Engineer: The target is the phosphocarrier protein HPr from Psittacicella, possibly just one domain of it: MTVSKDLIITAPHGIHMRPATAFAKAAKEFESKVTITAAGETVSAKSPVKIISLNLAKDTAITLTCDGADEEKALETLSALINTLE

The starting binder is a nanobody: QVQLQESGGGLVQAGGSLRLSCAASGRTFSTLVMGWFRQAPGKEREFVAAVLRNGDGAYYADSVKGRFTISRDNAKNTVFLQMNSLKPEDTAVYYCAGMRRLLPVTRPENYDYWGKGTQVTVSS

Where do they meet?

Analyst: At the target's strands around Lys5 to Ile8, Thr37 and Asp59 to Thr63, plus neighboring loops. The binder's CDR2 lies against target Asp6 and Ile8, while CDR3 makes backbone hydrogen bonds with target Ala39, Asp59 and Ala61. Numbering is sequential along each chain, not an antibody scheme. Every structure and every gain, loss or tie here is computed, not measured.

Engineer: What does Arg101→Leu + Thr106→Val do in the binder's CDR3?

Analyst: It is predicted to be neutral, so the starting design stays. Leu101 gives up arginine's hydrogen bond to the target's Ala39 backbone. Val106 still rests on target Asp59 but lacks threonine's hydrogen-bonding hydroxyl. Neither bond appears essential.

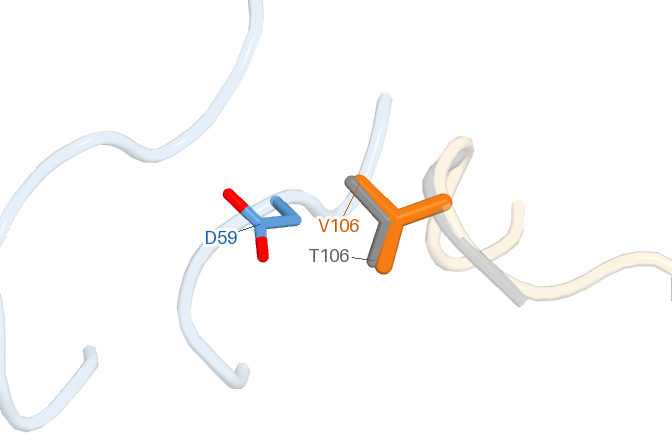
Thr106→Val beside target Asp59, with the old side chain gray, the new one orange and target residues blue. Dashes in these pictures mark polar contacts in a single prediction; the text follows the consensus of the predictions, so the two can differ.

Engineer: And Arg53→Thr + Pro104→His + Val105→His?

Analyst: Predicted binding is much weaker, and no reliable pose emerges. Arg53 in CDR2 has a salt bridge to target Asp6 and a hydrogen bond to target Thr63, which short, neutral threonine probably cannot replace. The histidines may also crowd CDR3 where it meets target Thr60 and Ile8.

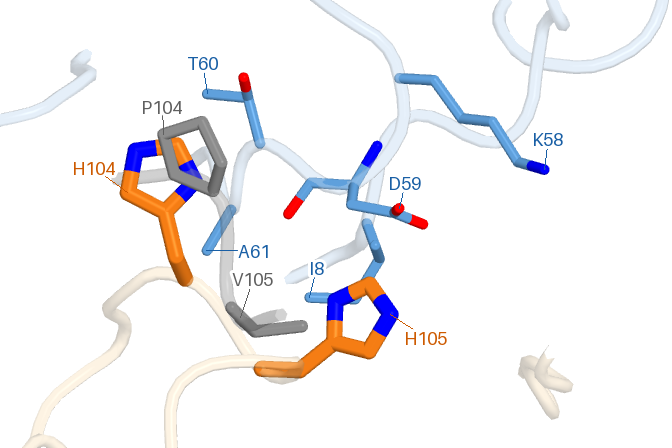
Pro104→His + Val105→His near target Ile8, Asp59 and Thr60.

Engineer: What about Leu52→Asn + Pro104→Lys?

Analyst: The predicted effect is positive, making this the best design so far. Leu52 only packs against the target's Asp6 to Ile8 stretch, whereas Asn52 hydrogen-bonds to the Asp6 backbone, plausibly a better match for an exposed strand edge. Position 104 trades contact with target Thr60 for Asp59. Binder Asp56 swaps an unfavorable approach to target Asp6 for a salt bridge with Lys5, though binder Tyr59 and Arg101 lose their hydrogen bonds. The two edits' contributions cannot be separated.

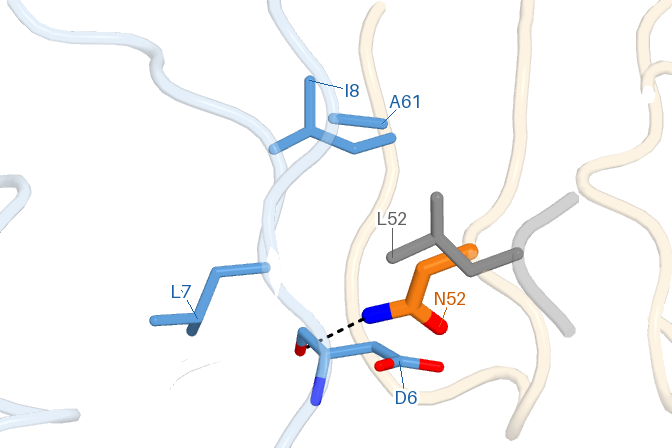
Leu52→Asn beside target Asp6, Leu7 and Ile8.

Engineer: On that background, Asn54→Ser + Tyr59→Arg + Thr106→Asn?

Analyst: Predicted affinity is higher, and all three edits carry forward. Binder Arg59 keeps tyrosine's packing on target Ile8 and Thr10 and adds a salt bridge to target Asp59, which may outweigh having the target's positive Lys58 nearby. Asn106 hydrogen-bonds to that aspartate as threonine does, and position 54 still only grazes target Asp6. Binder Leu102 also gains contact with target Thr37.

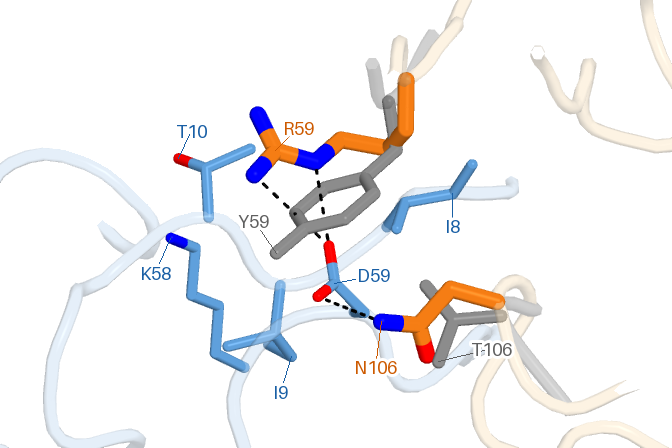
Tyr59→Arg + Thr106→Asn around target Ile8, Thr10, Lys58 and Asp59.

Engineer: How does Asn52→His + Arg101→Gln + Asn106→His fare?

Analyst: It ranks far worse than the best design so far, with no trustworthy pose. Arg101 has no stable contact to lose by now, so suspicion falls on the rings replacing the asparagines that bond to target Asp6 and Asp59.

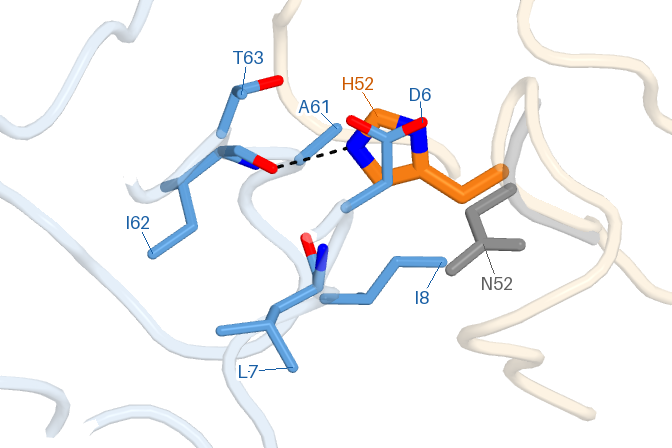
Asn52→His near target Asp6, Ile8 and Ala61.

Engineer: Arg53→Phe + Gly57→Glu + Leu102→Asn?

Analyst: This mutant is predicted to be strongly deleterious, and its placement is uncertain. Phenylalanine cannot form Arg53's salt bridge, and polar asparagine seems a poor substitute for leucine against target Thr37, Ala61 and Ile62. Glutamate also adds charge where glycine skims target Ile8.

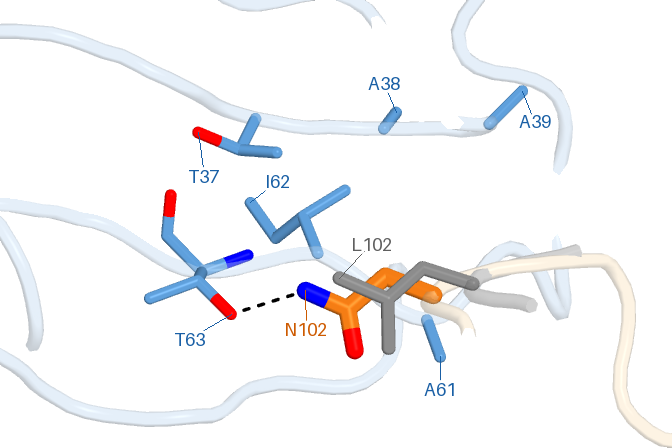
Leu102→Asn among target Thr37, Ala39, Ala61 and Ile62.

Engineer: What happens with Val33→Tyr in CDR1 + Val105→Pro?

Analyst: The predicted effect is sharply negative, with no dependable pose. Val105 pairs its backbone with that of target Asp59, and proline, having no amide hydrogen, could break that pairing. Tyrosine may also be too large where Val33 brushes target Ala61.

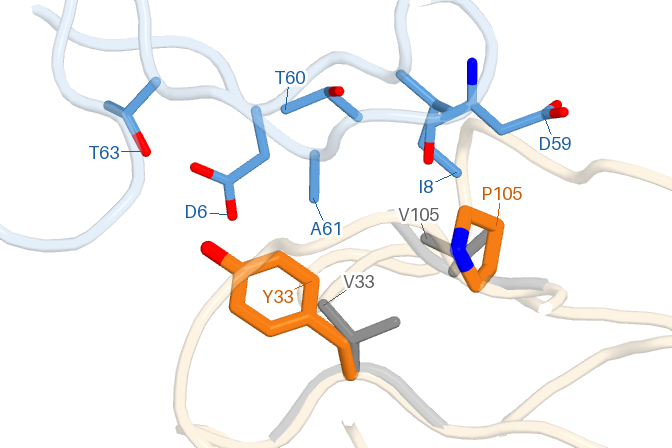
Val105→Pro + Val33→Tyr laid onto the earlier design's pose, near target Ile8, Asp59 and Ala61.

Engineer: And Val33→Ile + Pro108→Glu?

Analyst: The pair is predicted to be beneficial and becomes the best design so far. Ile33 touches target Ala61 as lightly as valine does, and neither residue at 108 in CDR3 holds a lasting contact. The contacts do not explain this gain.

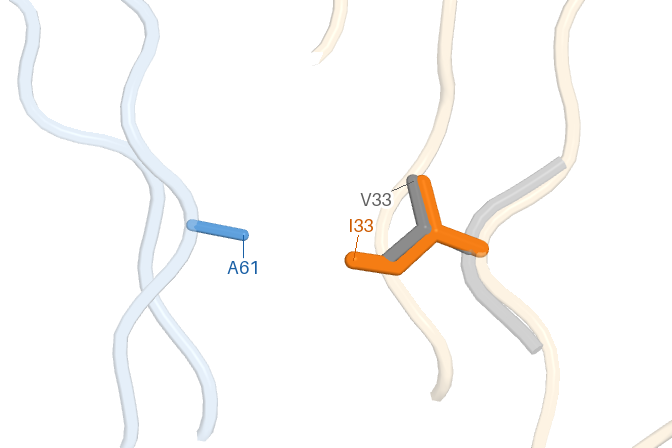
Val33→Ile beside target Ala61.

Engineer: What about Arg53→Lys + Leu102→Ile + Lys104→Arg?

Analyst: Predicted affinity is far lower, and the pose becomes unreliable, although each edit preserves charge or hydrophobicity. Lysine may not bridge target Asp6 and Thr63 as arginine's broad tip does, and isoleucine branches closer to the backbone that pairs with target Ala39. Arg104 might also fit differently against target Ala57 and Asp59.

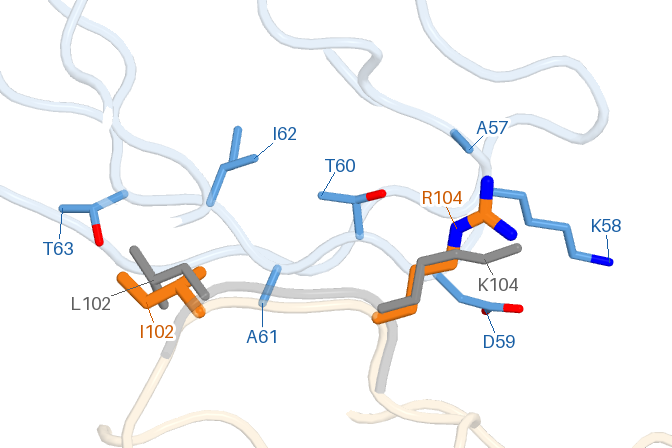
Leu102→Ile + Lys104→Arg along target Ala57 to Thr63.

Engineer: Ser54→Asp + Arg59→Ala + Val105→Asp?

Analyst: Predicted binding is much weaker, with no convincing pose. Alanine removes the salt bridge to target Asp59, and the new aspartates replace residues lying by target Asp6 and Asp59, where repulsion is plausible. Valine's hydrophobic contact with target Ile8 would probably suffer too.

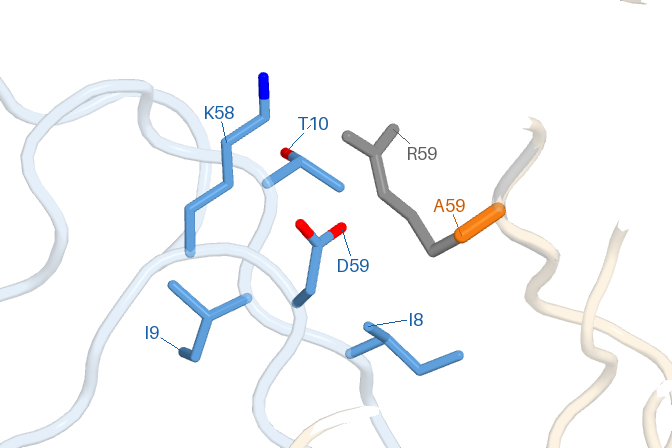
Arg59→Ala laid onto the earlier design's pose, near target Ile8, Thr10 and Asp59.

Engineer: Within CDR2, how about Asn52→Ile + Ser54→His + Ala58→Phe?

Analyst: That ranks far worse. Ile52 packs on target Asp6, Leu7 and Ile8 without the backbone hydrogen bond, much like the original leucine. His54 and Phe58 add bulk yet hardly reach the target. Binder Arg59 loses target Thr10, and Lys104 loses target Ala57. The missing hydrogen bond may contribute, but it is not isolated.

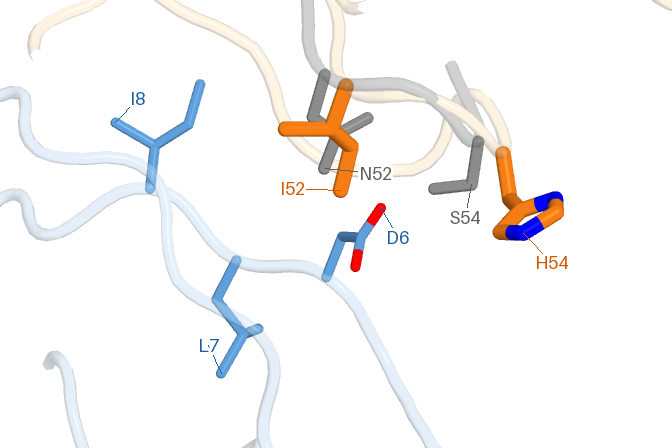
Asn52→Ile + Ser54→His beside target Asp6, Leu7 and Ile8.

Engineer: Arg53→Gln + Leu102→Tyr?

Analyst: The predicted effect is strongly negative, leaving no credible pose. Glutamine can hydrogen-bond but offers target Asp6 no positive charge, and tyrosine may overfill leucine's place against target Thr37, Ala61 and Ile62. Either could be responsible.

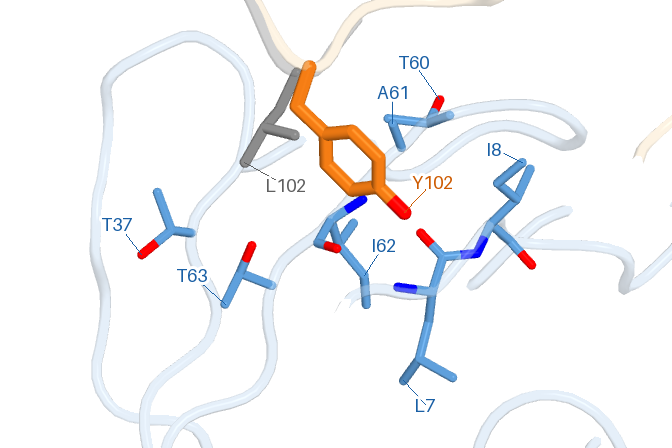
Leu102→Tyr laid onto the earlier design's pose, near target Thr37, Ala61 and Ile62.

Engineer: What does Asn52→His + Asn106→His do with Arg101 left alone?

Analyst: Predicted affinity is again far lower, so the drop does not require editing Arg101. His106 keeps the hydrogen bond to target Asp59. His52, however, bonds to the target's Ile62 backbone instead of Asp6 and leaves Ile8. Binder Ser54 gains a bond to target Asp6, while Lys104 loses target Ala57. The rearrangement at 52 looks the likelier cause, though that is an inference.

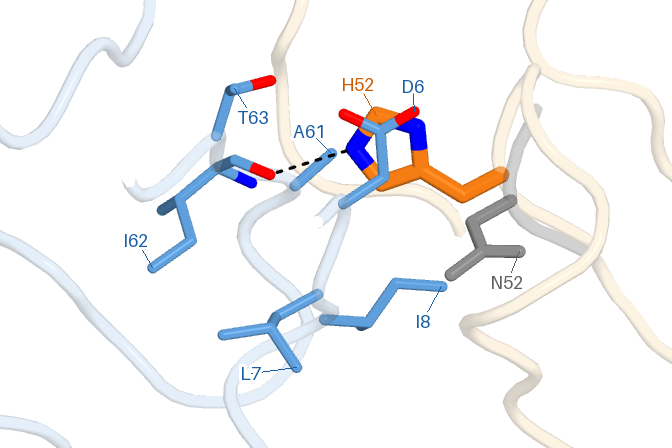
Asn52→His between target Asp6, Leu7, Ala61 and Ile62.

Engineer: And Asn52→Phe + Arg53→Thr + Gly57→Ile?

Analyst: It is predicted to be highly deleterious, and the binder has no well-defined placement. The edits remove both the amide and the positive charge that engage target Asp6, and put bulk where glycine approaches target Ile8.

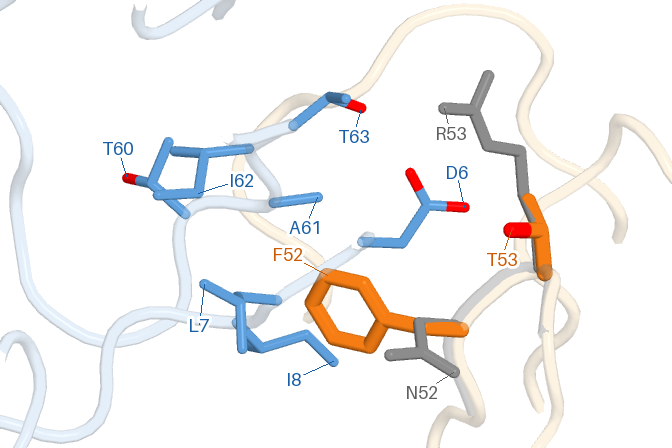
Asn52→Phe + Arg53→Thr laid onto the earlier design's pose, near target Asp6, Ile8 and Thr63.

Engineer: Asn52→Ser + Arg59→Gln?

Analyst: Predicted binding is about unchanged, so the best design so far stays. Ser52 keeps the hydrogen bond to the target's Asp6 backbone, though not the Ile8 contact. Gln59 still packs on target Ile8 and Thr10, and hydrogen-bonds to target Asp59. Losing that salt bridge may be offset by ending the repulsion from target Lys58. Binder Asp56 also loses its salt bridge to target Lys5, which suggests it is dispensable.

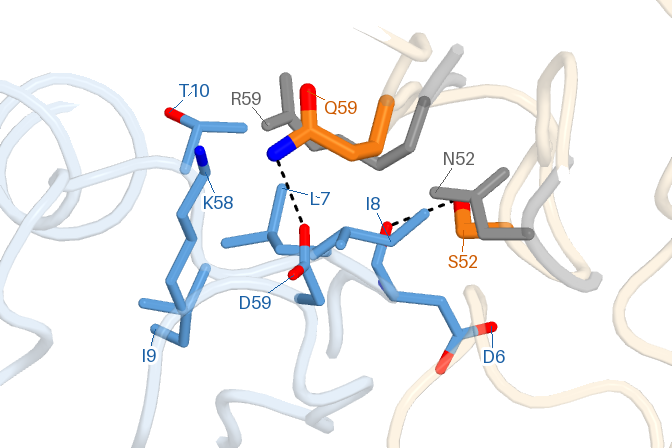
Arg59→Gln + Asn52→Ser near target Asp6, Ile8, Lys58 and Asp59.

Engineer: How does Ser54→Arg + Gly57→Ala + Leu102→Phe compare?

Analyst: It ranks much worse, without a reliable pose. Phenylalanine is hydrophobic, but its rigid ring may not fit leucine's spot by target Ala61 and Ile62. The other edits enlarge CDR2 residues with only glancing contacts, and losing glycine could strain that loop.

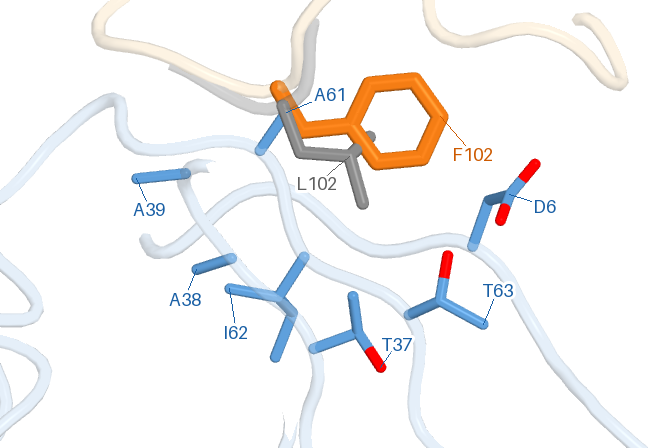
Leu102→Phe laid onto the earlier design's pose, near target Thr37, Ala61 and Ile62.

Engineer: And Ala58→Thr + Arg59→Tyr + Leu102→Ser?

Analyst: The predicted effect is heavily negative, and the pose is uncertain. Tyr59 gives up the salt bridge, but earlier designs accommodate it, and position 58 only skirts target Ile8. That points toward Ser102, probably too small and polar to replace leucine's packing.

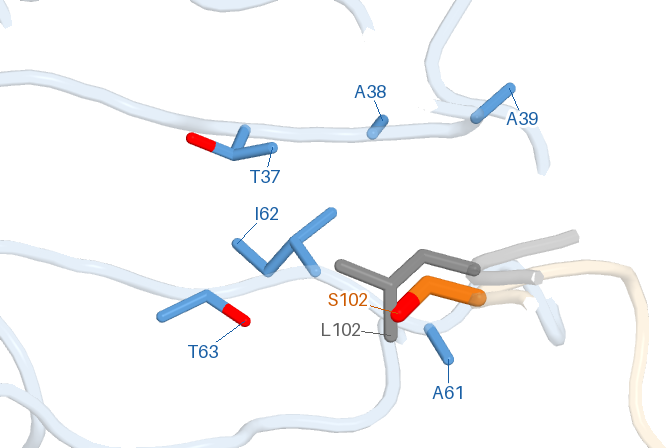
Leu102→Ser near target Thr37, Ala39, Ala61 and Ile62.

Engineer: Which design comes out best overall?

Analyst: The one carrying Val33→Ile + Leu52→Asn + Asn54→Ser + Tyr59→Arg + Pro104→Lys + Thr106→Asn + Pro108→Glu. It ranks far better than the start, with a confidently predicted interface.

Its sequence is: QVQLQESGGGLVQAGGSLRLSCAASGRTFSTLIMGWFRQAPGKEREFVAAVNRSGDGARYADSVKGRFTISRDNAKNTVFLQMNSLKPEDTAVYYCAGMRRLLKVNREENYDYWGKGTQVTVSS

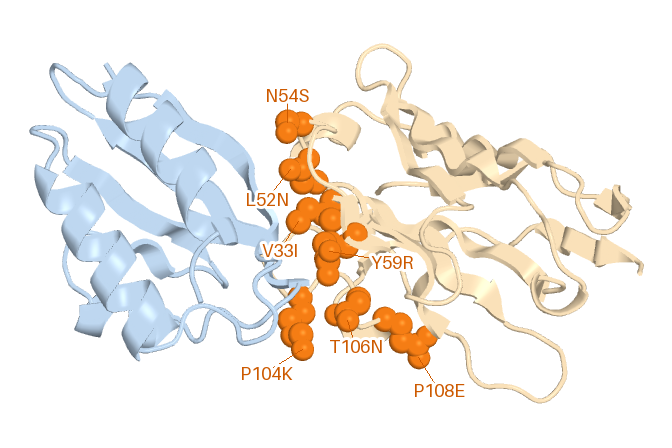
The whole final complex, with the target pale blue, the binder pale orange and side chains that differ from the start as orange spheres.

Engineer: So what does this target want from a binder?

Analyst: The predictions favor a CDR3 that pairs its backbone with target Ala39, Ala61 and Asp59 through binder Leu102, Leu103 and Val105, with leucine at 102 covering target Thr37, Ala61 and Ile62. Around target Asp59, they favor lysine at 104 and asparagine at 106, though the hydrogen bond from 106 seems optional.

In CDR2, they favor a small polar residue at 52, asparagine or serine, for the target's Asp6 backbone, and arginine at 53 for target Asp6 and Thr63. Binder position 59 suits a long polar side chain, arginine or glutamine, that lies across target Ile8 and Thr10 and reaches Asp59.

They disfavor rings at 52, acids near the target's aspartates, proline in the paired backbone, and replacing Arg53, Gly57, Leu102 or Val105, even conservatively in the case of Arg53 and Leu102. Every mutant combines edits, so these preferences for single positions remain inferences.